Side chains at the interface of a minibinder with HypA

A tyrosine stood on a loop of the target, at a site otherwise made mostly of a helix face and stretches of beta strand. The target was the hydrogenase maturation factor HypA from Gammaproteobacteria, and its partner was a minibinder of 64 residues. All structures and effects on binding came from a computer model, and none was measured.

The target sequence was: MHELSLCQQLLAIVQEQALLQGYRRIKTIYLAVGTLALLEKSAMNLSFDVCAKGTIAEGAELKYVDVPATATCQACQLVVTIHQRYQACPYCHQYLLHVQQGNELIIKAMEAY

The binder began as: QLEEISYEEAKKLMGNFIFKFSGSGVMIFFDEKNNKILIITRKDGKYYYRTYDPKDKKELKLKQ

This is the structural model for those sequences.
Amino acid sequence: MHELSLCQQLLAIVQEQALLQGYRRIKTIYLAVGTLALLEKSAMNLSFDVCAKGTIAEGAELKYVDVPATATCQACQLVVTIHQRYQACPYCHQYLLHVQQGNELIIKAMEAY
Amino acid sequence: QLEEISYEEAKKLMGNFIFKFSGSGVMIFFDEKNNKILIITRKDGKYYYRTYDPKDKKELKLKQ
């Protein structure tokens, strides 16, 4: 399951950092989610609950911070908001947009104790 | 190791995350740009701060 692999990556990072900093329980994890990242949040929450059992992250809540997608048009050099990976530049109408942000899942923060 | 900071300094470091504290607690921030980890602690209405500089760049992007 795609979400299971993401949860395993997430847990590896947050557990290592929490333990290195001397914390024994993770309460909340904040993920920045690009609008183009195609994350199924309910499936992610379920997969996380399964993966976190028996770890210091058991019972922790995933909270999502949405990141608007933007792209730079290679023809006119404008940064524009986009809603699809493959769309025309709204100003010059060429298909030359390079996604700048909004296509990634990034660990932003966690609450621990 | 922990340095006491003002509310205004904590607000600069945390942005809107400062409002996530419901009481005493610890917030760990992953500053990808500077490859730093910031630890902000709220205890008894006061704010404390420290950083950790990893030797290697931490990969914080989850790969689909």

Each step altered the working design, meaning the best binder up to that point, and was judged against it.

The first step, R to I at position 50, was predicted to impair binding. From the binder's third strand, R50 had made a hydrogen bond to target Q21. Isoleucine, shorter and with no polar group, found no lasting contact. The missing bond probably explained the cost, although binder Q64 gained one to target H2.

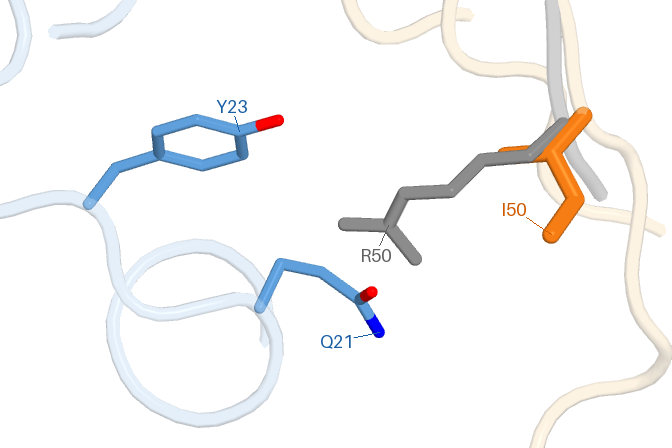
R to I at position 50, with the old side chain in gray, the new one in orange, and target Q21 and Y23 in blue. The close-ups each come from a single predicted structure, whose polar contacts are dashed; only those that persist from model to model count as bonds in the text.

K to F at position 63 together with Q to M at position 64 was predicted to impair binding. In the binder's tail, F63 kept the backbone hydrogen bond to target Q9, while M64 stayed against target H2 and L6 but exchanged L105 for A37 and L39. Binder K61 also lost its salt bridge to target E104, so the more hydrophobic tail may have settled less favorably.

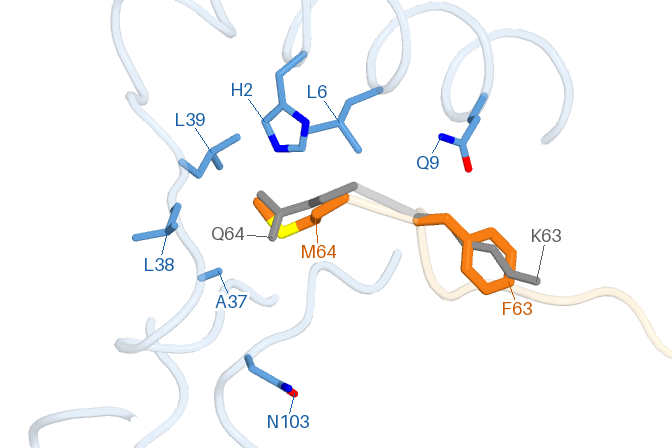
K to F at position 63 and Q to M at position 64, with target H2, L6, Q9, A37 and L39.

Next came I to P at position 28 and L to I at position 60, a pair predicted to impair binding severely. The variant could not be placed on the target with confidence. Binder I28, in the first strand, and L60, in the tail, had made backbone hydrogen bonds with target M110 and I107, respectively. Proline lacks an amide hydrogen and suits strand pairing poorly, which made it a suspect, but this step did not separate the replacements.

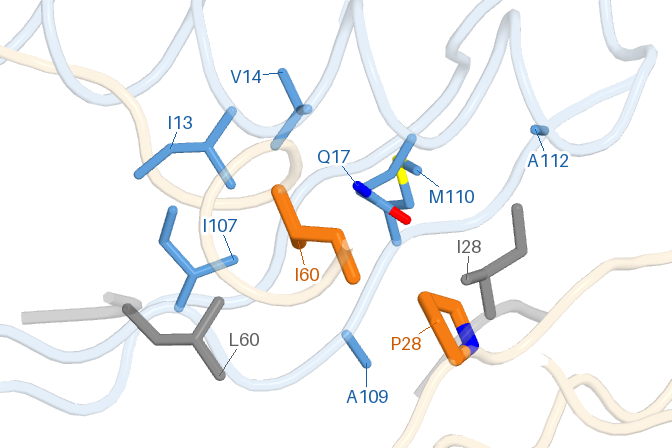
I to P at position 28 and L to I at position 60, overlaid on the earlier pose beside target I13, Q17, I107 and M110.

F to D at position 30 with I to E at position 37 was predicted to impair binding greatly, and no reliable placement emerged. Binder F30, in the first strand, had rested against target Q17 and the run from I107 to M110, while I37 met the same Q17 from the second strand. Carboxylates are costly to remove from water and probably suited this largely nonpolar patch badly.

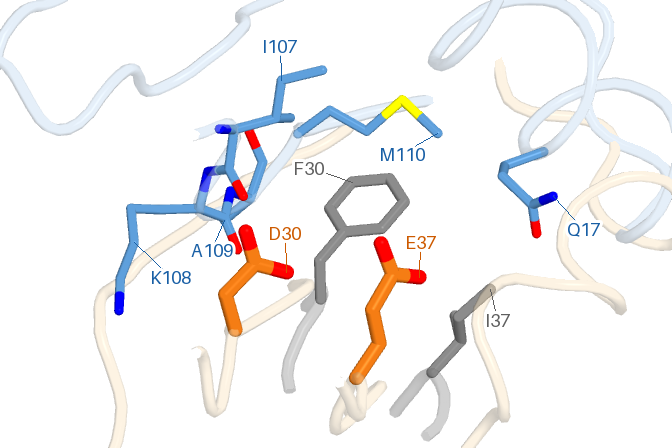
F to D at position 30 and I to E at position 37, overlaid on the earlier pose beside target Q17 and I107 through M110.

With F to H at position 29, predicted binding stayed about the same, and F was retained. This first-strand ring had lain against target A109, whereas histidine only grazed K108 and A109. Contacts elsewhere came and went, and the packing of F29 appeared to be dispensable.

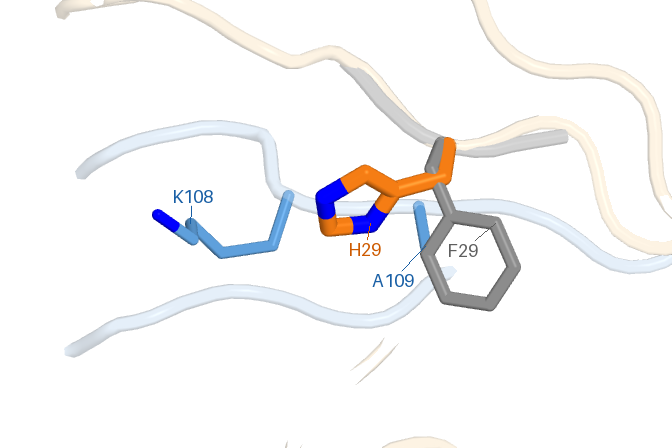
F to H at position 29, near target K108 and A109.

Combining F to K at position 30 with R to Q at position 50 was predicted to impair binding sharply. Binder K30 kept neither the ring's packing nor the backbone hydrogen bond to target K108, and Q50 scarcely reached target Q21. Binder I28 and I37 also lost target Y23 and Q17, respectively, suggesting that the sheet had loosened more widely.

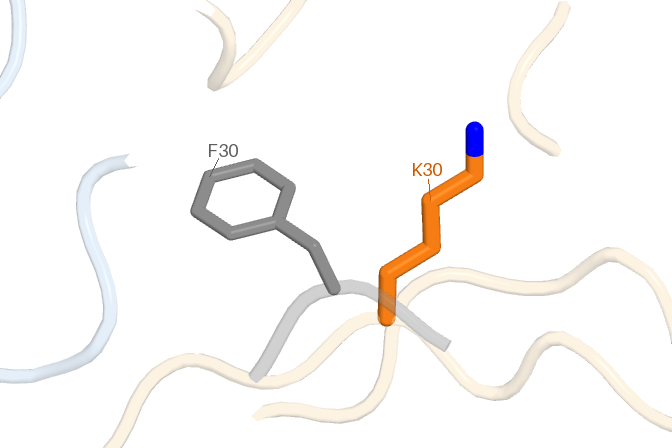
F to K at position 30, with the old binder superimposed on the new pose.

The replacements E to G at position 32 and K to D at position 63 were predicted to impair binding. Glycine gave up a binder loop's faint contact with target I106. D63 lost the backbone hydrogen bond to target Q9 and only brushed H2. Binder L60 gained packing, but F30 lost some against target K108 and A109. Either a more flexible loop or a displaced tail could have been responsible.

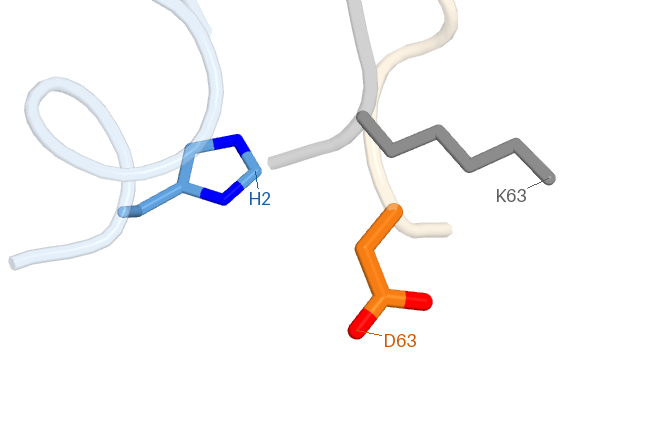
K to D at position 63 near target H2, with the old binder superimposed on the new pose.

F to M at position 17, made with M to I at position 27, was predicted to impair binding. In the binder's second helix, M17 still met target Y30 and added A109. In the first strand, M27 had lain against target Y30 and E111, but I27 made only glancing contacts, perhaps because the branched side chain lacked the reach. Binder K20 also came close to target K63, bringing positive charges together.

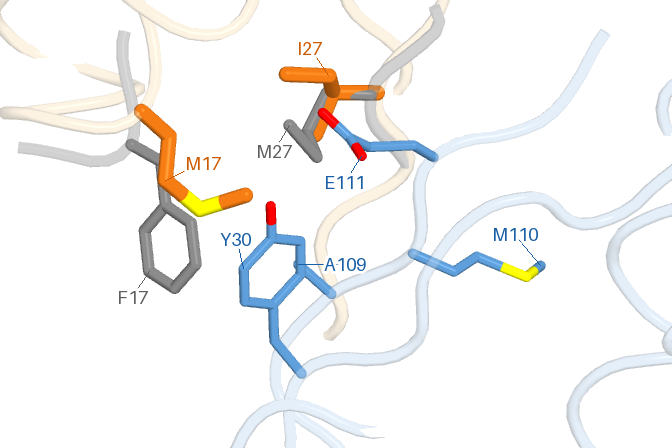
F to M at position 17 and M to I at position 27, with target Y30, A109, M110 and E111.

V to A at position 26, made with K to R at position 61, was predicted to improve binding, and both entered the working design. Binder A26, in the first strand, gave up packing against target A112 but kept the backbone hydrogen bond to it and the contact with target Y23. In the tail, R61 preserved the salt bridge to target E104 and also reached I106. Elsewhere, binder Y52 gained target L20. The added packing may have helped, but neither replacement could be credited alone.

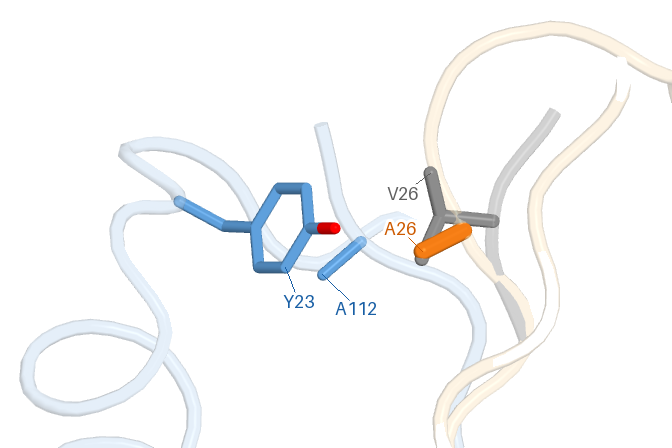
V to A at position 26, beside target Y23 and A112.

T to V at position 41 and K to S at position 63 left predicted binding essentially unchanged and were not kept. On the second strand, valine skimmed target Y23 just as threonine had. S63 maintained the hydrogen bond to target Q9, which came from the binder's backbone and so did not require lysine.

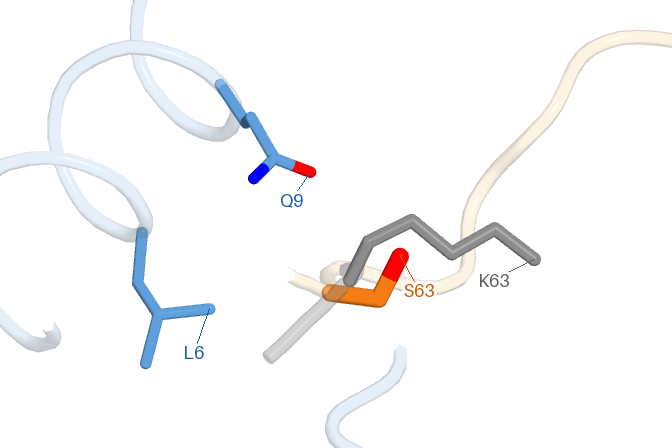
K to S at position 63, near target L6 and Q9.

The next step, F to Y at position 30 plus E to F at position 32, was predicted to impair binding. Binder F32 settled against target I106. Binder Y30 kept the backbone bond to target K108 and the packing against I107, but lost the rest of the old ring's contacts. The added hydroxyl may have fitted poorly, though an effect of F32 could not be excluded.

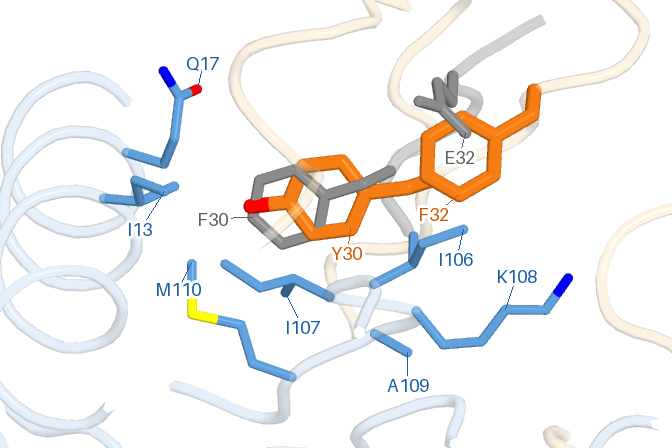
F to Y at position 30 and E to F at position 32, with target I13, Q17 and I106 through M110.

E to Q at position 32 and Y to R at position 52 were together predicted to impair binding. Binder position 32 remained at the fringe of target I106. On the third strand, Y52 had covered target L20 and Q21, whereas arginine held only Q21. An aromatic ring was plausibly a better neighbor for that leucine than a charged group.

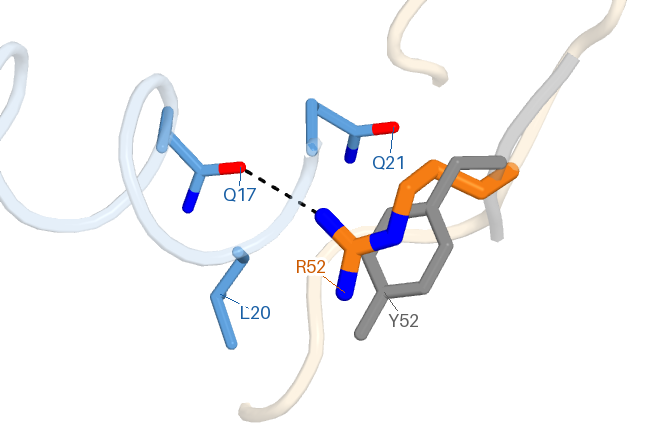
Y to R at position 52, facing target Q17, L20 and Q21.

On its own, F to D at position 30 was predicted to impair binding severely. Aspartate hardly met target I107 and K108, and the backbone bond to K108 disappeared. Binder I37 also lost target Q17, and binder L62 lost target I107. Here the effect belonged to one replacement. Along with the lysine and tyrosine variants, it suggested that a large, wholly nonpolar ring best bridged the target's helix and strand.

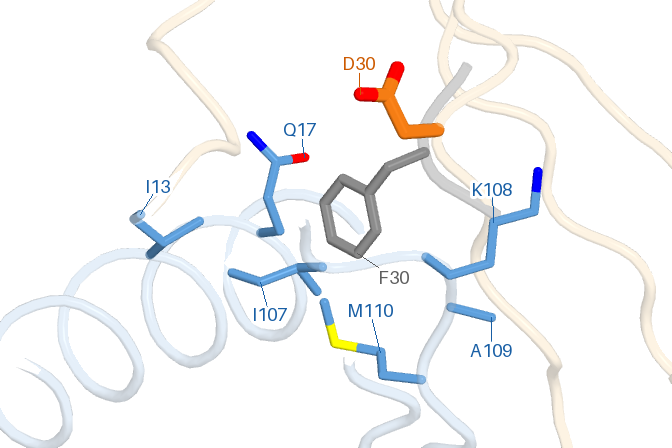
F to D at position 30, with target I13, Q17 and I107 through M110.

On its own, L to I at position 60 was predicted to improve binding, and it joined the working design. The contacts did not readily explain this. Binder I60 lost the backbone bond to target I107 and lay only lightly against I13 and I107. The backbone bond from binder L62 to target L105 also went, as did the salt bridge from binder K58 to target E16. In return, binder Q64 gained packing against target E104 and a hydrogen bond to the backbone of L105, while binder Y52 shifted from target Q21 to Q17. In hindsight, proline was the likelier cause of the loss in the third step.

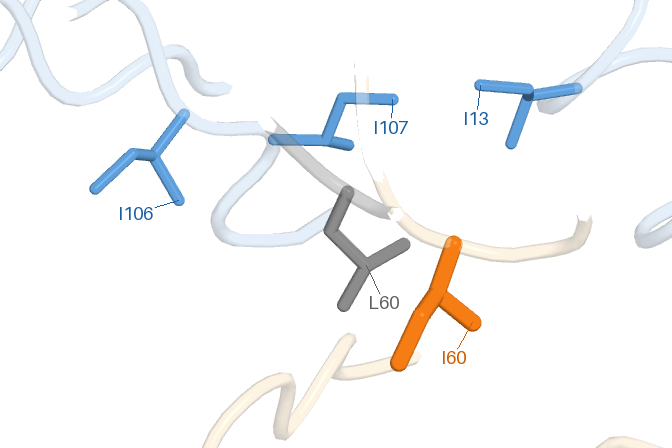
L to I at position 60, near target I13, I106 and I107.

I to R at position 28 with R to A at position 61 was predicted to impair binding greatly. Binder R28 kept its packing and backbone bond with target M110 but exchanged target Y23 for Q17, and binder F30 lost its own contact with Q17. Binder R61 had by then only a slight contact with target I13, and alanine was similarly peripheral. A charge inside the hydrophobic center therefore seemed the more probable cause, although it was not tested alone.

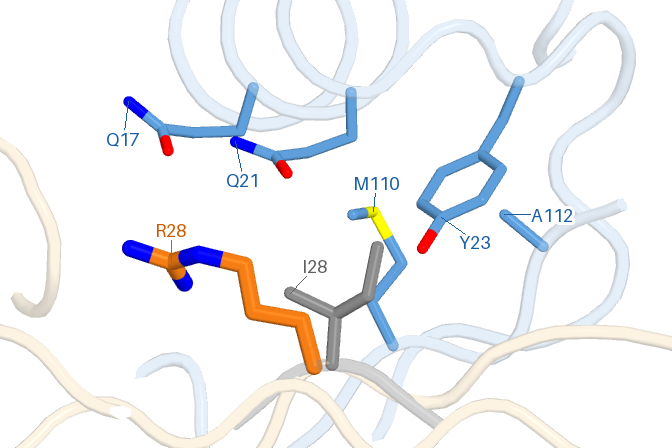
I to R at position 28, among target Q17, Q21, Y23, M110 and A112.

Q to R at position 64 made little difference to predicted binding, so Q stayed. At the binder's tip, arginine remained against target L105, traded L6 and E104 for A37, and moved its hydrogen bond from the backbone of L105 to that of A37. The two arrangements appeared to serve about equally well.

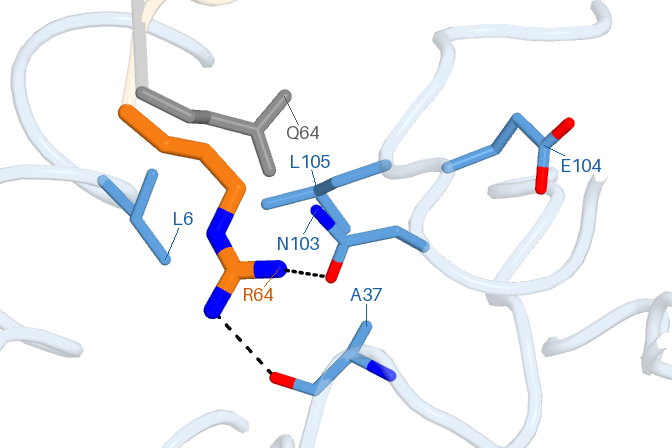
Q to R at position 64, with target L6, A37, E104 and L105.

The best design overall thus carried V to A at position 26, L to I at position 60 and K to R at position 61. Together they were predicted to improve binding greatly over the start, and the interface was modelled with confidence.

Its sequence was: QLEEISYEEAKKLMGNFIFKFSGSGAMIFFDEKNNKILIITRKDGKYYYRTYDPKDKKEIRLKQ

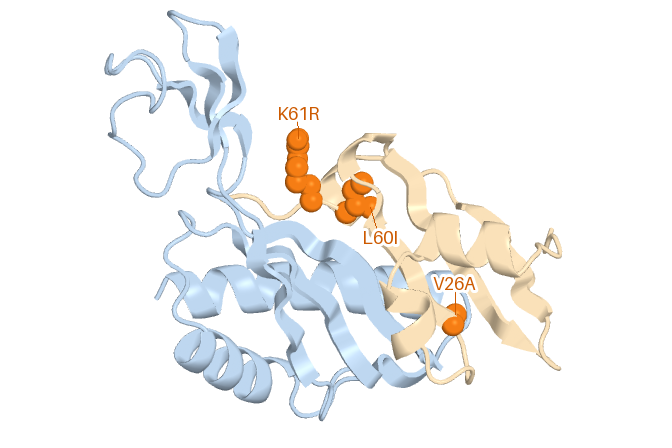
The whole final complex, with the target in pale blue, the binder in pale orange and the side chains that differ from the start as orange spheres.

What the predictions favored against HypA was a binder strand pairing through the backbones of positions 26, 28 and 30 with target A112, M110 and K108. The clearest side-chain preference was phenylalanine at 30. Hydrophobic isoleucine suited 28, alanine sufficed at 26, and 29 accepted either phenylalanine or histidine. Around that strand, the favored binder had F17 and M27 against target Y30, and faced the target's helix with nonpolar I37, aromatic Y52 and a hydrogen-bonding R50. In the tail, the predictions favored isoleucine at 60, with arginine at 61 adopted only as part of a pair. Binder L62 lay against target L10, L105 and I107 but was never varied, while polar residues served at the tip, K or S at 63 and Q or R at 64.

The predictions argued most directly against aspartate at 30 and against isoleucine in place of the arginine at 50. With less certainty, because the replacements came in pairs, they also disfavored proline at 28, other charges at 28, 30, 37 or 52, tyrosine at 30, and an acidic or strongly hydrophobic tip to the tail.